Biochemist: The target is a DUF2218 domain-containing protein from Maritalea: MKRSTAIFKTEKGERYLGQLVKHFAHKIDAAYEGDKGYIKFEFGTVNLNADHQGLNMLIDALDQEALDRTKKVTENHLVRFAFREELESLDWEDFSFNA

The starting nanobody, numbered sequentially along its chain, is: EVQLVESGGGLVQPGGSLRLSCAASGGRIGSRVIGWFRQAPGKEREFVAAIFVIFGEPAYADSVKGRFTISADNSKNTAYLQMNSLKPEDTAVYYCAKYRGGNRYDWGQGTLVTVSS

Structural biologist: All structures and binding outcomes here are computed predictions, with no assay behind them.

Biochemist: How does the variant with lysine in place of the binder's Asn103 bind?

Structural biologist: It is predicted to bind more weakly than the starting design, our reference. Asn103, in CDR3, only grazes the target's Asp94, and with lysine no reliable pose emerges. So faint a contact doesn't explain the loss.

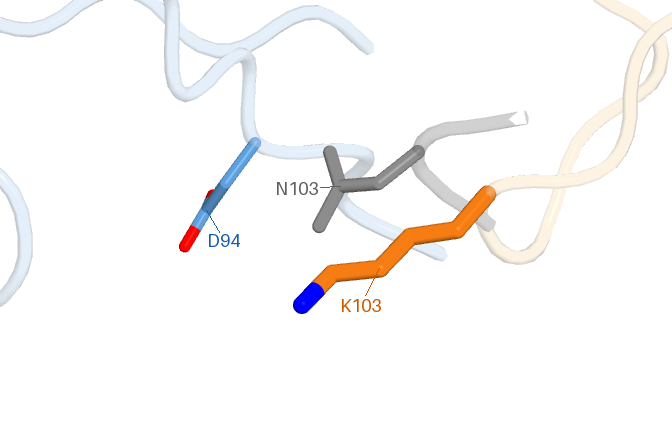
Lysine in place of Asn103 near Asp94, with the old side chain gray, the new one orange and target residues blue. Dashes in these pictures mark polar contacts in a single prediction; the discussion ignores those that don't recur across predictions.

Biochemist: Does threonine in place of Tyr99 reduce affinity?

Structural biologist: Yes, predicted affinity decreases. This CDR3 tyrosine rests against the target's Glu93 and Phe95, while the variant has no dependable pose. Threonine may be too small to cover that surface.

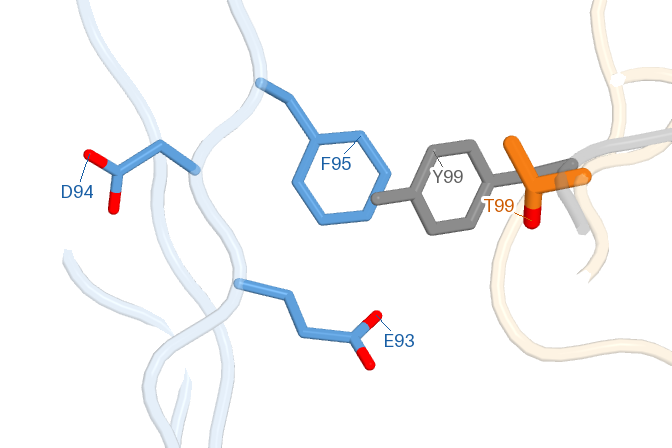
Threonine in place of Tyr99, laid onto the earlier design's pose, with target Glu93, Asp94 and Phe95.

Biochemist: Is arginine in place of Ser31 expected to increase affinity?

Structural biologist: Yes, an increase is expected, and this becomes the reference. Serine, in CDR1, makes no lasting contact, whereas arginine forms a salt bridge with the target's Asp51 and lies against Gln53. Its length and positive charge probably let it reach this acidic loop. The binder's framework residues Phe37 and Arg45 also pick up the target's Ala99.

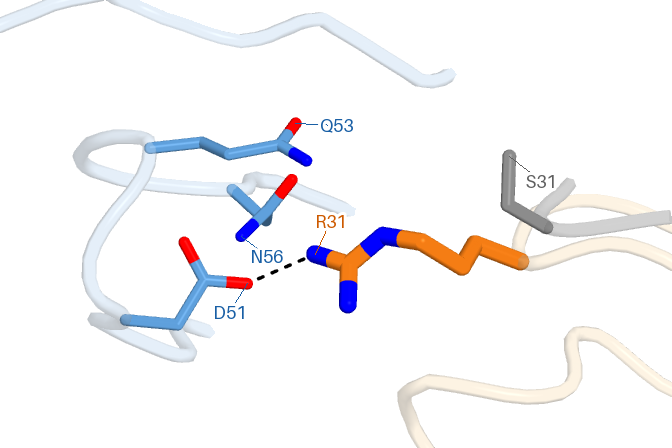
Arginine in place of Ser31, with target Asp51, Gln53 and Asn56.

Biochemist: Describe how the variant with tyrosine in place of Glu57 binds.

Structural biologist: It is predicted to bind more tightly, so we carry it forward. Glutamate, in CDR2, touches only the target's Leu58. Tyrosine covers Asn47, Leu58 and Asp60 and hydrogen-bonds to Asp60, though removing a negative charge near that aspartate may be what matters. The target's Arg3 trades a hydrogen bond with the binder's Pro58 backbone for contact with Ala59.

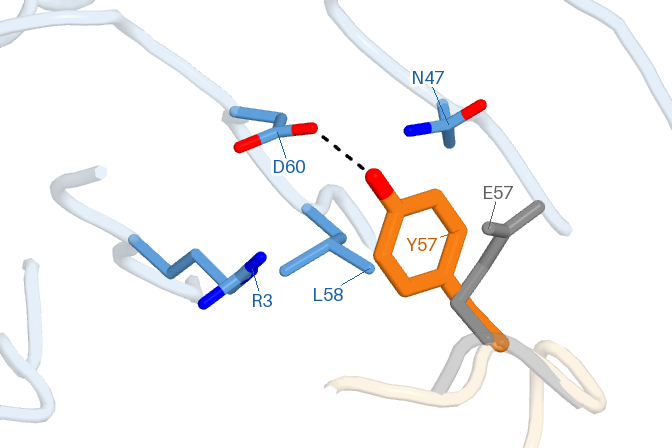
Tyrosine in place of Glu57, with target Arg3, Asn47, Leu58 and Asp60.

Biochemist: Does tyrosine in place of Phe55 reduce affinity?

Structural biologist: Yes, sharply, in the prediction. This CDR2 ring nestles across two target strands, against Asn47, Leu48, Asn49, Asn56, Met57 and Leu58. Tyrosine gives no trustworthy pose, suggesting a fit too exact for an added hydroxyl.

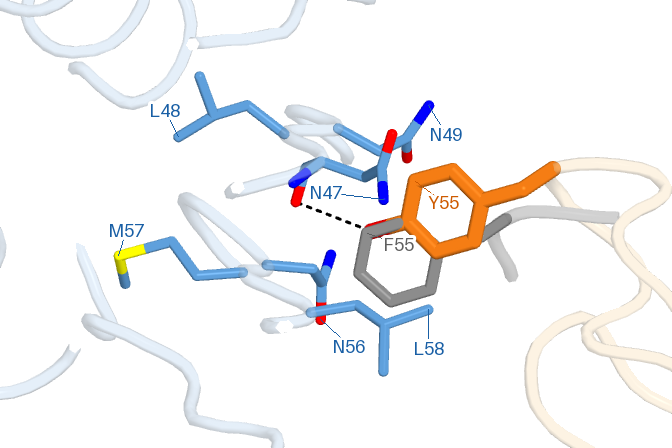
Tyrosine in place of Phe55, with target Asn47 to Asn49 and Asn56 to Leu58.

Biochemist: Should asparagine in place of Arg31, with valine in place of Ile54, increase affinity?

Structural biologist: No; a large decrease is expected. Asparagine loses the salt bridge to the target's Asp51 and merely brushes Gln53. Valine, in CDR2, keeps isoleucine's contacts with the target's Asn49 and Asn56. I suspect the lost bridge, but the substitutions aren't separated.

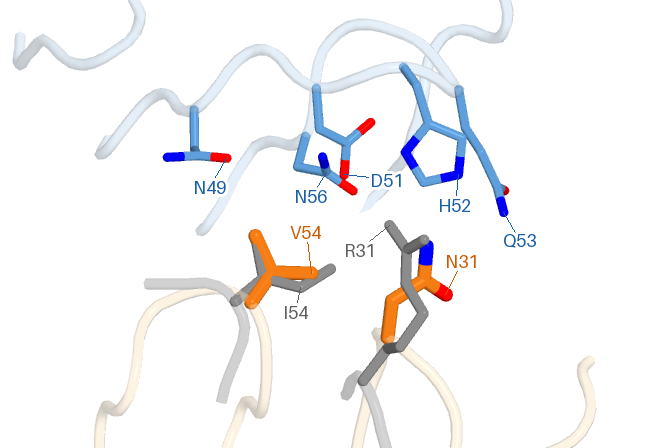
Asparagine in place of Arg31 and valine in place of Ile54, with target Asn49, Asp51, Gln53 and Asn56.

Biochemist: How does the variant with aspartate in place of Val33 compare?

Structural biologist: Its predicted binding is far weaker, with no convincing pose. Val33, in CDR1, sits against the target's Phe95, and burying a charge beside that nonpolar ring is probably costly.

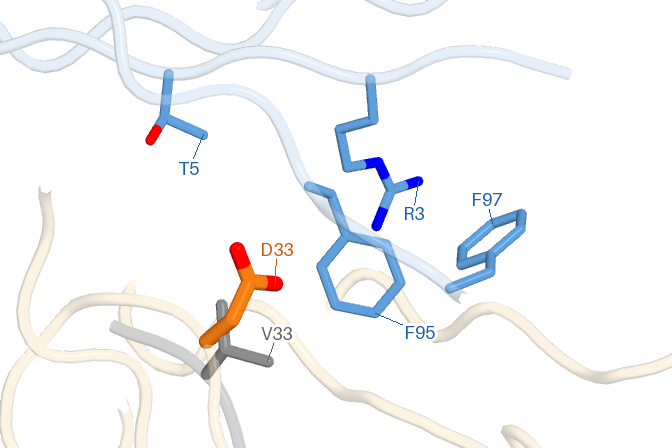
Aspartate in place of Val33, with target Arg3, Thr5, Phe95 and Phe97.

Biochemist: Does aspartate in place of Tyr57 lower affinity?

Structural biologist: Yes, computed affinity falls. Aspartate still touches the target's Leu58 and gains a salt bridge to Arg3, but it gives up Asn47 and the hydrogen bond to Asp60. It also brings its charge close to Asp60, and that repulsion plausibly outweighs the new bridge.

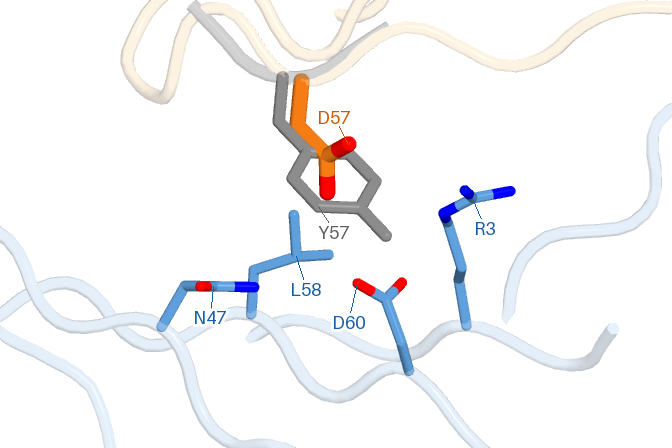
Aspartate in place of Tyr57, with target Arg3, Asn47, Leu58 and Asp60.

Biochemist: Is a gain expected from isoleucine in place of Phe55 and proline in place of Tyr57?

Structural biologist: No; a large loss is expected, and no pose is reliable. Both rings that lay over the target's Asn47 and Leu58 are gone, and proline may distort CDR2. Either substitution could be responsible.

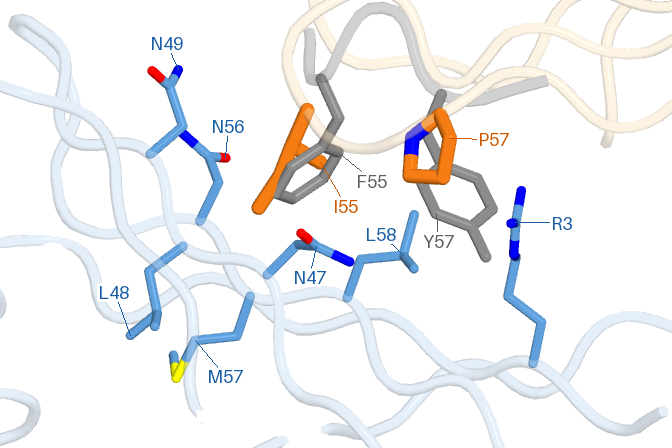
Isoleucine in place of Phe55 and proline in place of Tyr57, with target Arg3, Asn47 to Asn49 and Asn56 to Leu58.

Biochemist: Describe the variant with threonine in place of Ile54 and leucine in place of Ala59.

Structural biologist: It is modelled as binding more weakly than the reference. Threonine keeps the target's Asn56 but loses Asn49. Leucine, also in CDR2, keeps Arg3 and adds Phe97, which the binder's Val33 now reaches too. Lost packing or a crowded leucine could be to blame.

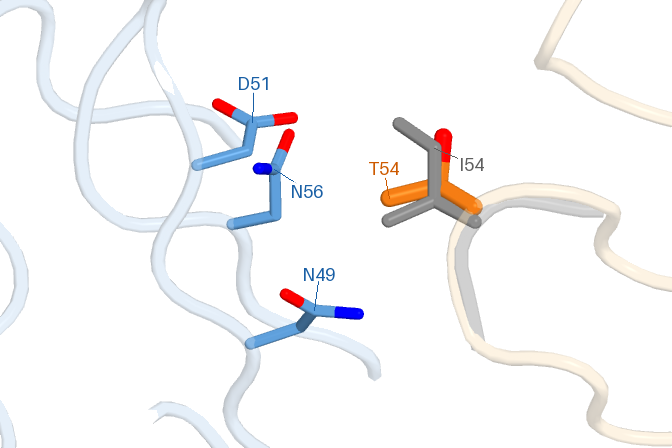
Threonine in place of Ile54, with target Asn49, Asp51 and Asn56.

Biochemist: Does isoleucine in place of Tyr105 reduce affinity?

Structural biologist: Yes, a decrease is predicted. This CDR3 tyrosine only skims the target's Phe97 and Asn98, and isoleucine makes no stable contact. The binder's Tyr99 also loses the packing and hydrogen bond it has by now with the target's Glu93, so Tyr105 may help position the loop.

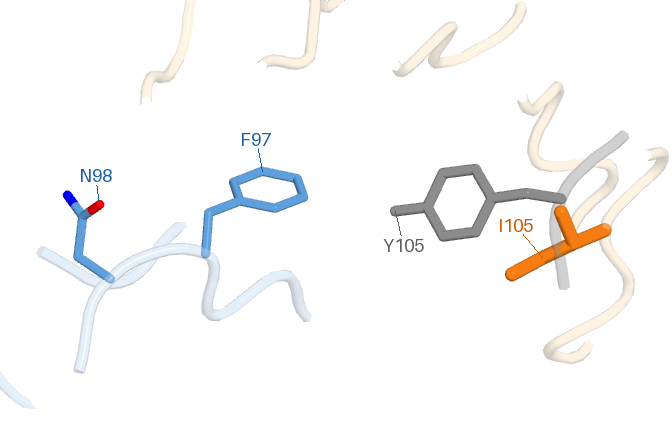
Isoleucine in place of Tyr105, with target Phe97 and Asn98.

Biochemist: Should histidine in place of Tyr99 increase affinity?

Structural biologist: No; a steep drop is expected. Histidine stays against the target's Phe95 but loses Glu93 entirely, despite a new hydrogen bond from the binder's Tyr105 to the target's Ser96 backbone. A smaller, polar ring may replace neither tyrosine's reach nor its nonpolar surface.

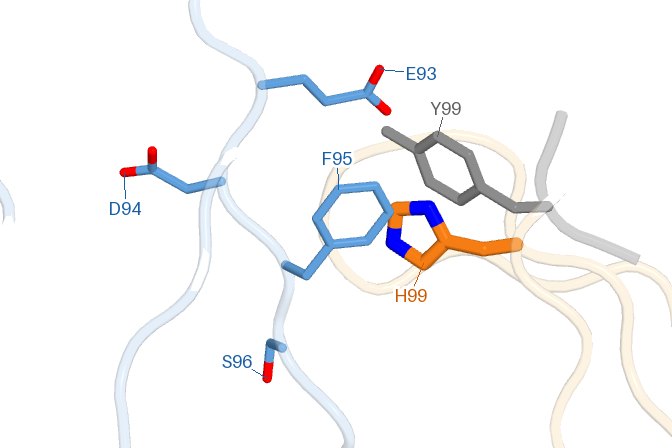
Histidine in place of Tyr99, with target Glu93 to Ser96.

Biochemist: How does the variant with leucine in place of Phe55 bind?

Structural biologist: Far more weakly, the prediction says, and without a credible pose. Leucine is hydrophobic too, so the patch spanning the target's Asn47 and Leu58 seems to need phenylalanine's flat shape and size.

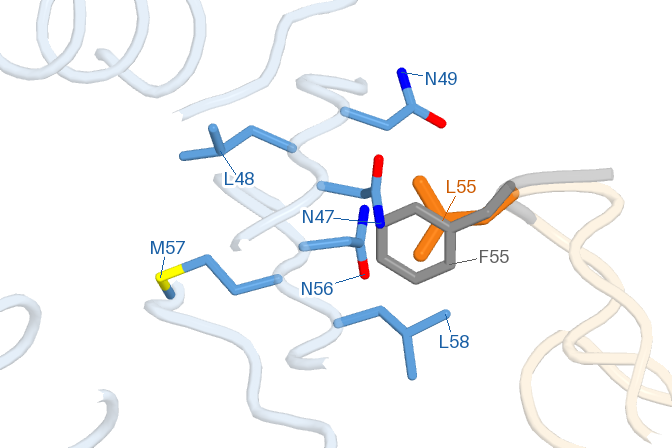
Leucine in place of Phe55, with target Asn47 to Asn49 and Asn56 to Leu58.

Biochemist: Do leucine in place of Tyr99 and glutamate in place of Gly101 reduce affinity?

Structural biologist: Yes, predicted affinity falls greatly. Leucine retains the target's Phe95 but loses Glu93. Glutamate, in CDR3, hardly meets Glu93, as with glycine, yet could repel it. The binder's Asn103 gains a hydrogen bond to the target's Asp94 backbone. Neither substitution can be singled out.

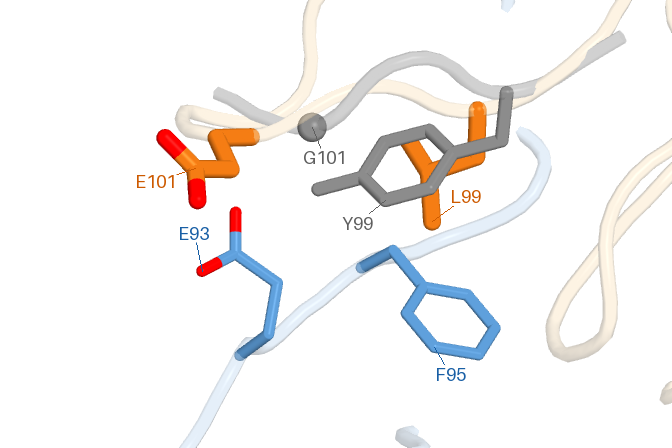
Leucine in place of Tyr99 and glutamate in place of Gly101, with target Glu93 and Phe95.

Biochemist: Is proline in place of Gly101 expected to increase affinity?

Structural biologist: Yes, an increase is expected, making this the reference. Both residues have only glancing contact with the target's Glu93. However, the binder's Tyr99 gains a hydrogen bond to the target's Asp94 backbone, and Val33 reaches Phe97. Proline perhaps stiffens CDR3 in a useful shape.

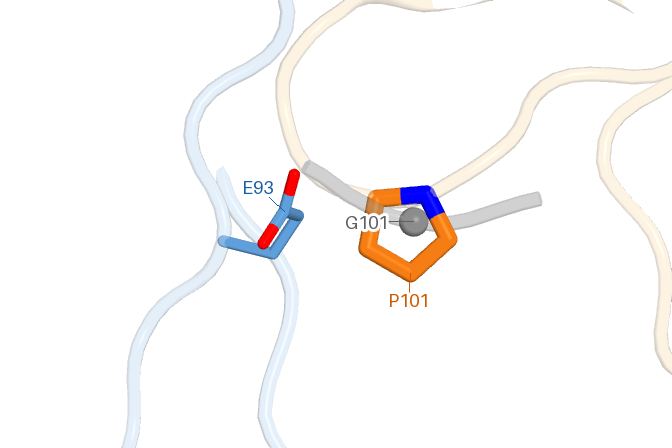
Proline in place of Gly101, with target Glu93.

Biochemist: Describe how the variant with aspartate in place of Phe52 binds.

Structural biologist: It is predicted to bind much more weakly. This CDR2 ring spans the target's Arg3, Thr5, Leu58, Phe95 and Phe97, and aspartate keeps only Leu58. The binder's Val33, Phe37 and Ala50 also lose Phe97. Some contacts form elsewhere, but a small charged group apparently cannot hold this nonpolar cluster together.

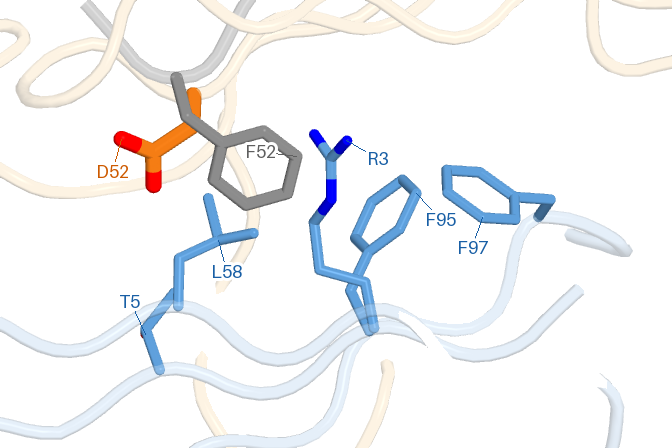
Aspartate in place of Phe52, with target Arg3, Thr5, Leu58, Phe95 and Phe97.

Biochemist: Does valine in place of Tyr57 reduce affinity?

Structural biologist: No, predicted affinity is about steady, and we keep tyrosine. Valine touches only the target's Leu58, so the Asn47 contact and Asp60 hydrogen bond look dispensable. With both acidic residues faring worse than tyrosine, avoiding negative charge seems more important.

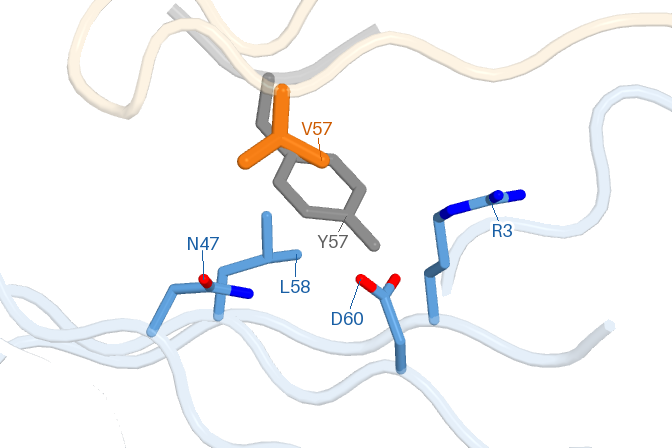
Valine in place of Tyr57, with target Arg3, Asn47, Leu58 and Asp60.

Biochemist: Should serine in place of Asn103 increase affinity?

Structural biologist: No; a decrease is expected. In the current reference, asparagine hydrogen-bonds to the target's Ser96. Serine just brushes Glu93, Ser96 and Asn98, and is probably too short to keep that bond.

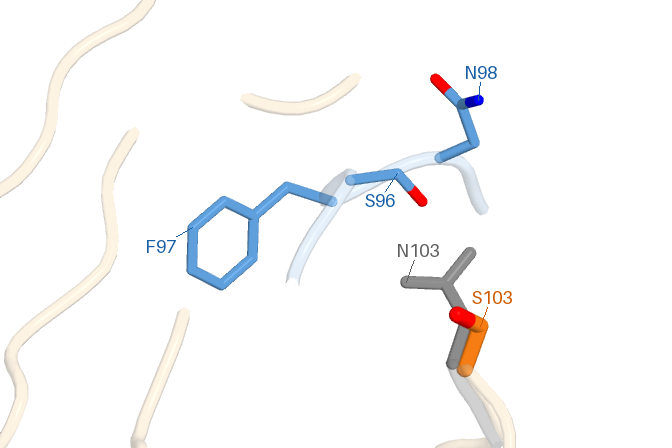
Serine in place of Asn103, with target Ser96, Phe97 and Asn98.

Biochemist: How does the variant with isoleucine in place of Tyr99 and aspartate in place of Asn103 bind?

Structural biologist: It is predicted to bind more tightly and becomes the reference. Isoleucine gives up hydrogen bonds to the target's Glu93 and Asp94 but lies against both Phe95 and Phe97. Aspartate goes beyond asparagine's bond to Ser96, nestling against the target's Ser96, Phe97 and Asn98 and hydrogen-bonding to their backbone, whose NH groups suit a carboxylate. The binder's Pro101 settles onto Glu93 and Phe95, and Gly102 swaps its hydrogen bond to Glu93 for backbone pairing with Asp94. The credit belongs to the pair, since neither substitution appears alone.

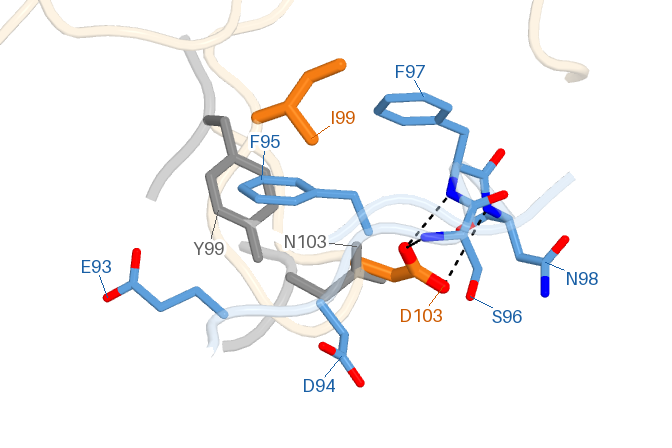
Isoleucine in place of Tyr99 and aspartate in place of Asn103, with target Glu93 to Asn98.

Biochemist: Which design is best overall?

Structural biologist: That last variant, with a confidently modelled interface and far stronger predicted binding than the start. It carries the new Arg31, Tyr57, Ile99, Pro101 and Asp103: EVQLVESGGGLVQPGGSLRLSCAASGGRIGRRVIGWFRQAPGKEREFVAAIFVIFGYPAYADSVKGRFTISADNSKNTAYLQMNSLKPEDTAVYYCAKIRPGDRYDWGQGTLVTVSS

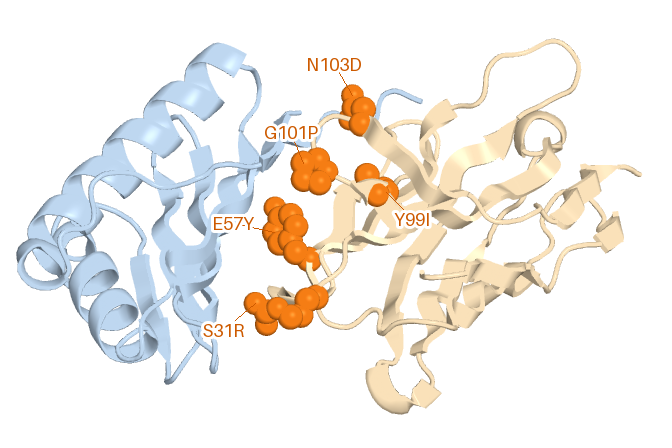
The final complex, with the target pale blue, the binder pale orange and side chains that differ from the start as orange spheres.

Biochemist: What does this target want from a binder?

Structural biologist: The predictions favor a nonpolar core, with the binder's Phe55 across the target strands bearing Asn47 and Leu58, and Phe52 and Val33 against the target's Phe95 and Phe97. Around it, they favor arginine at 31 for the target's Asp51, an uncharged residue at 57 beside its Leu58, and keeping Ile54 and Tyr105. In CDR3, they favor proline at 101, with isoleucine at 99 and aspartate at 103 together, gripping the rings and backbone of the target's tail.

They disfavor aspartate at 33 or 52, negative charge at 57, threonine or histidine at 99, lysine or serine at 103, and even conservative substitutions of Phe55.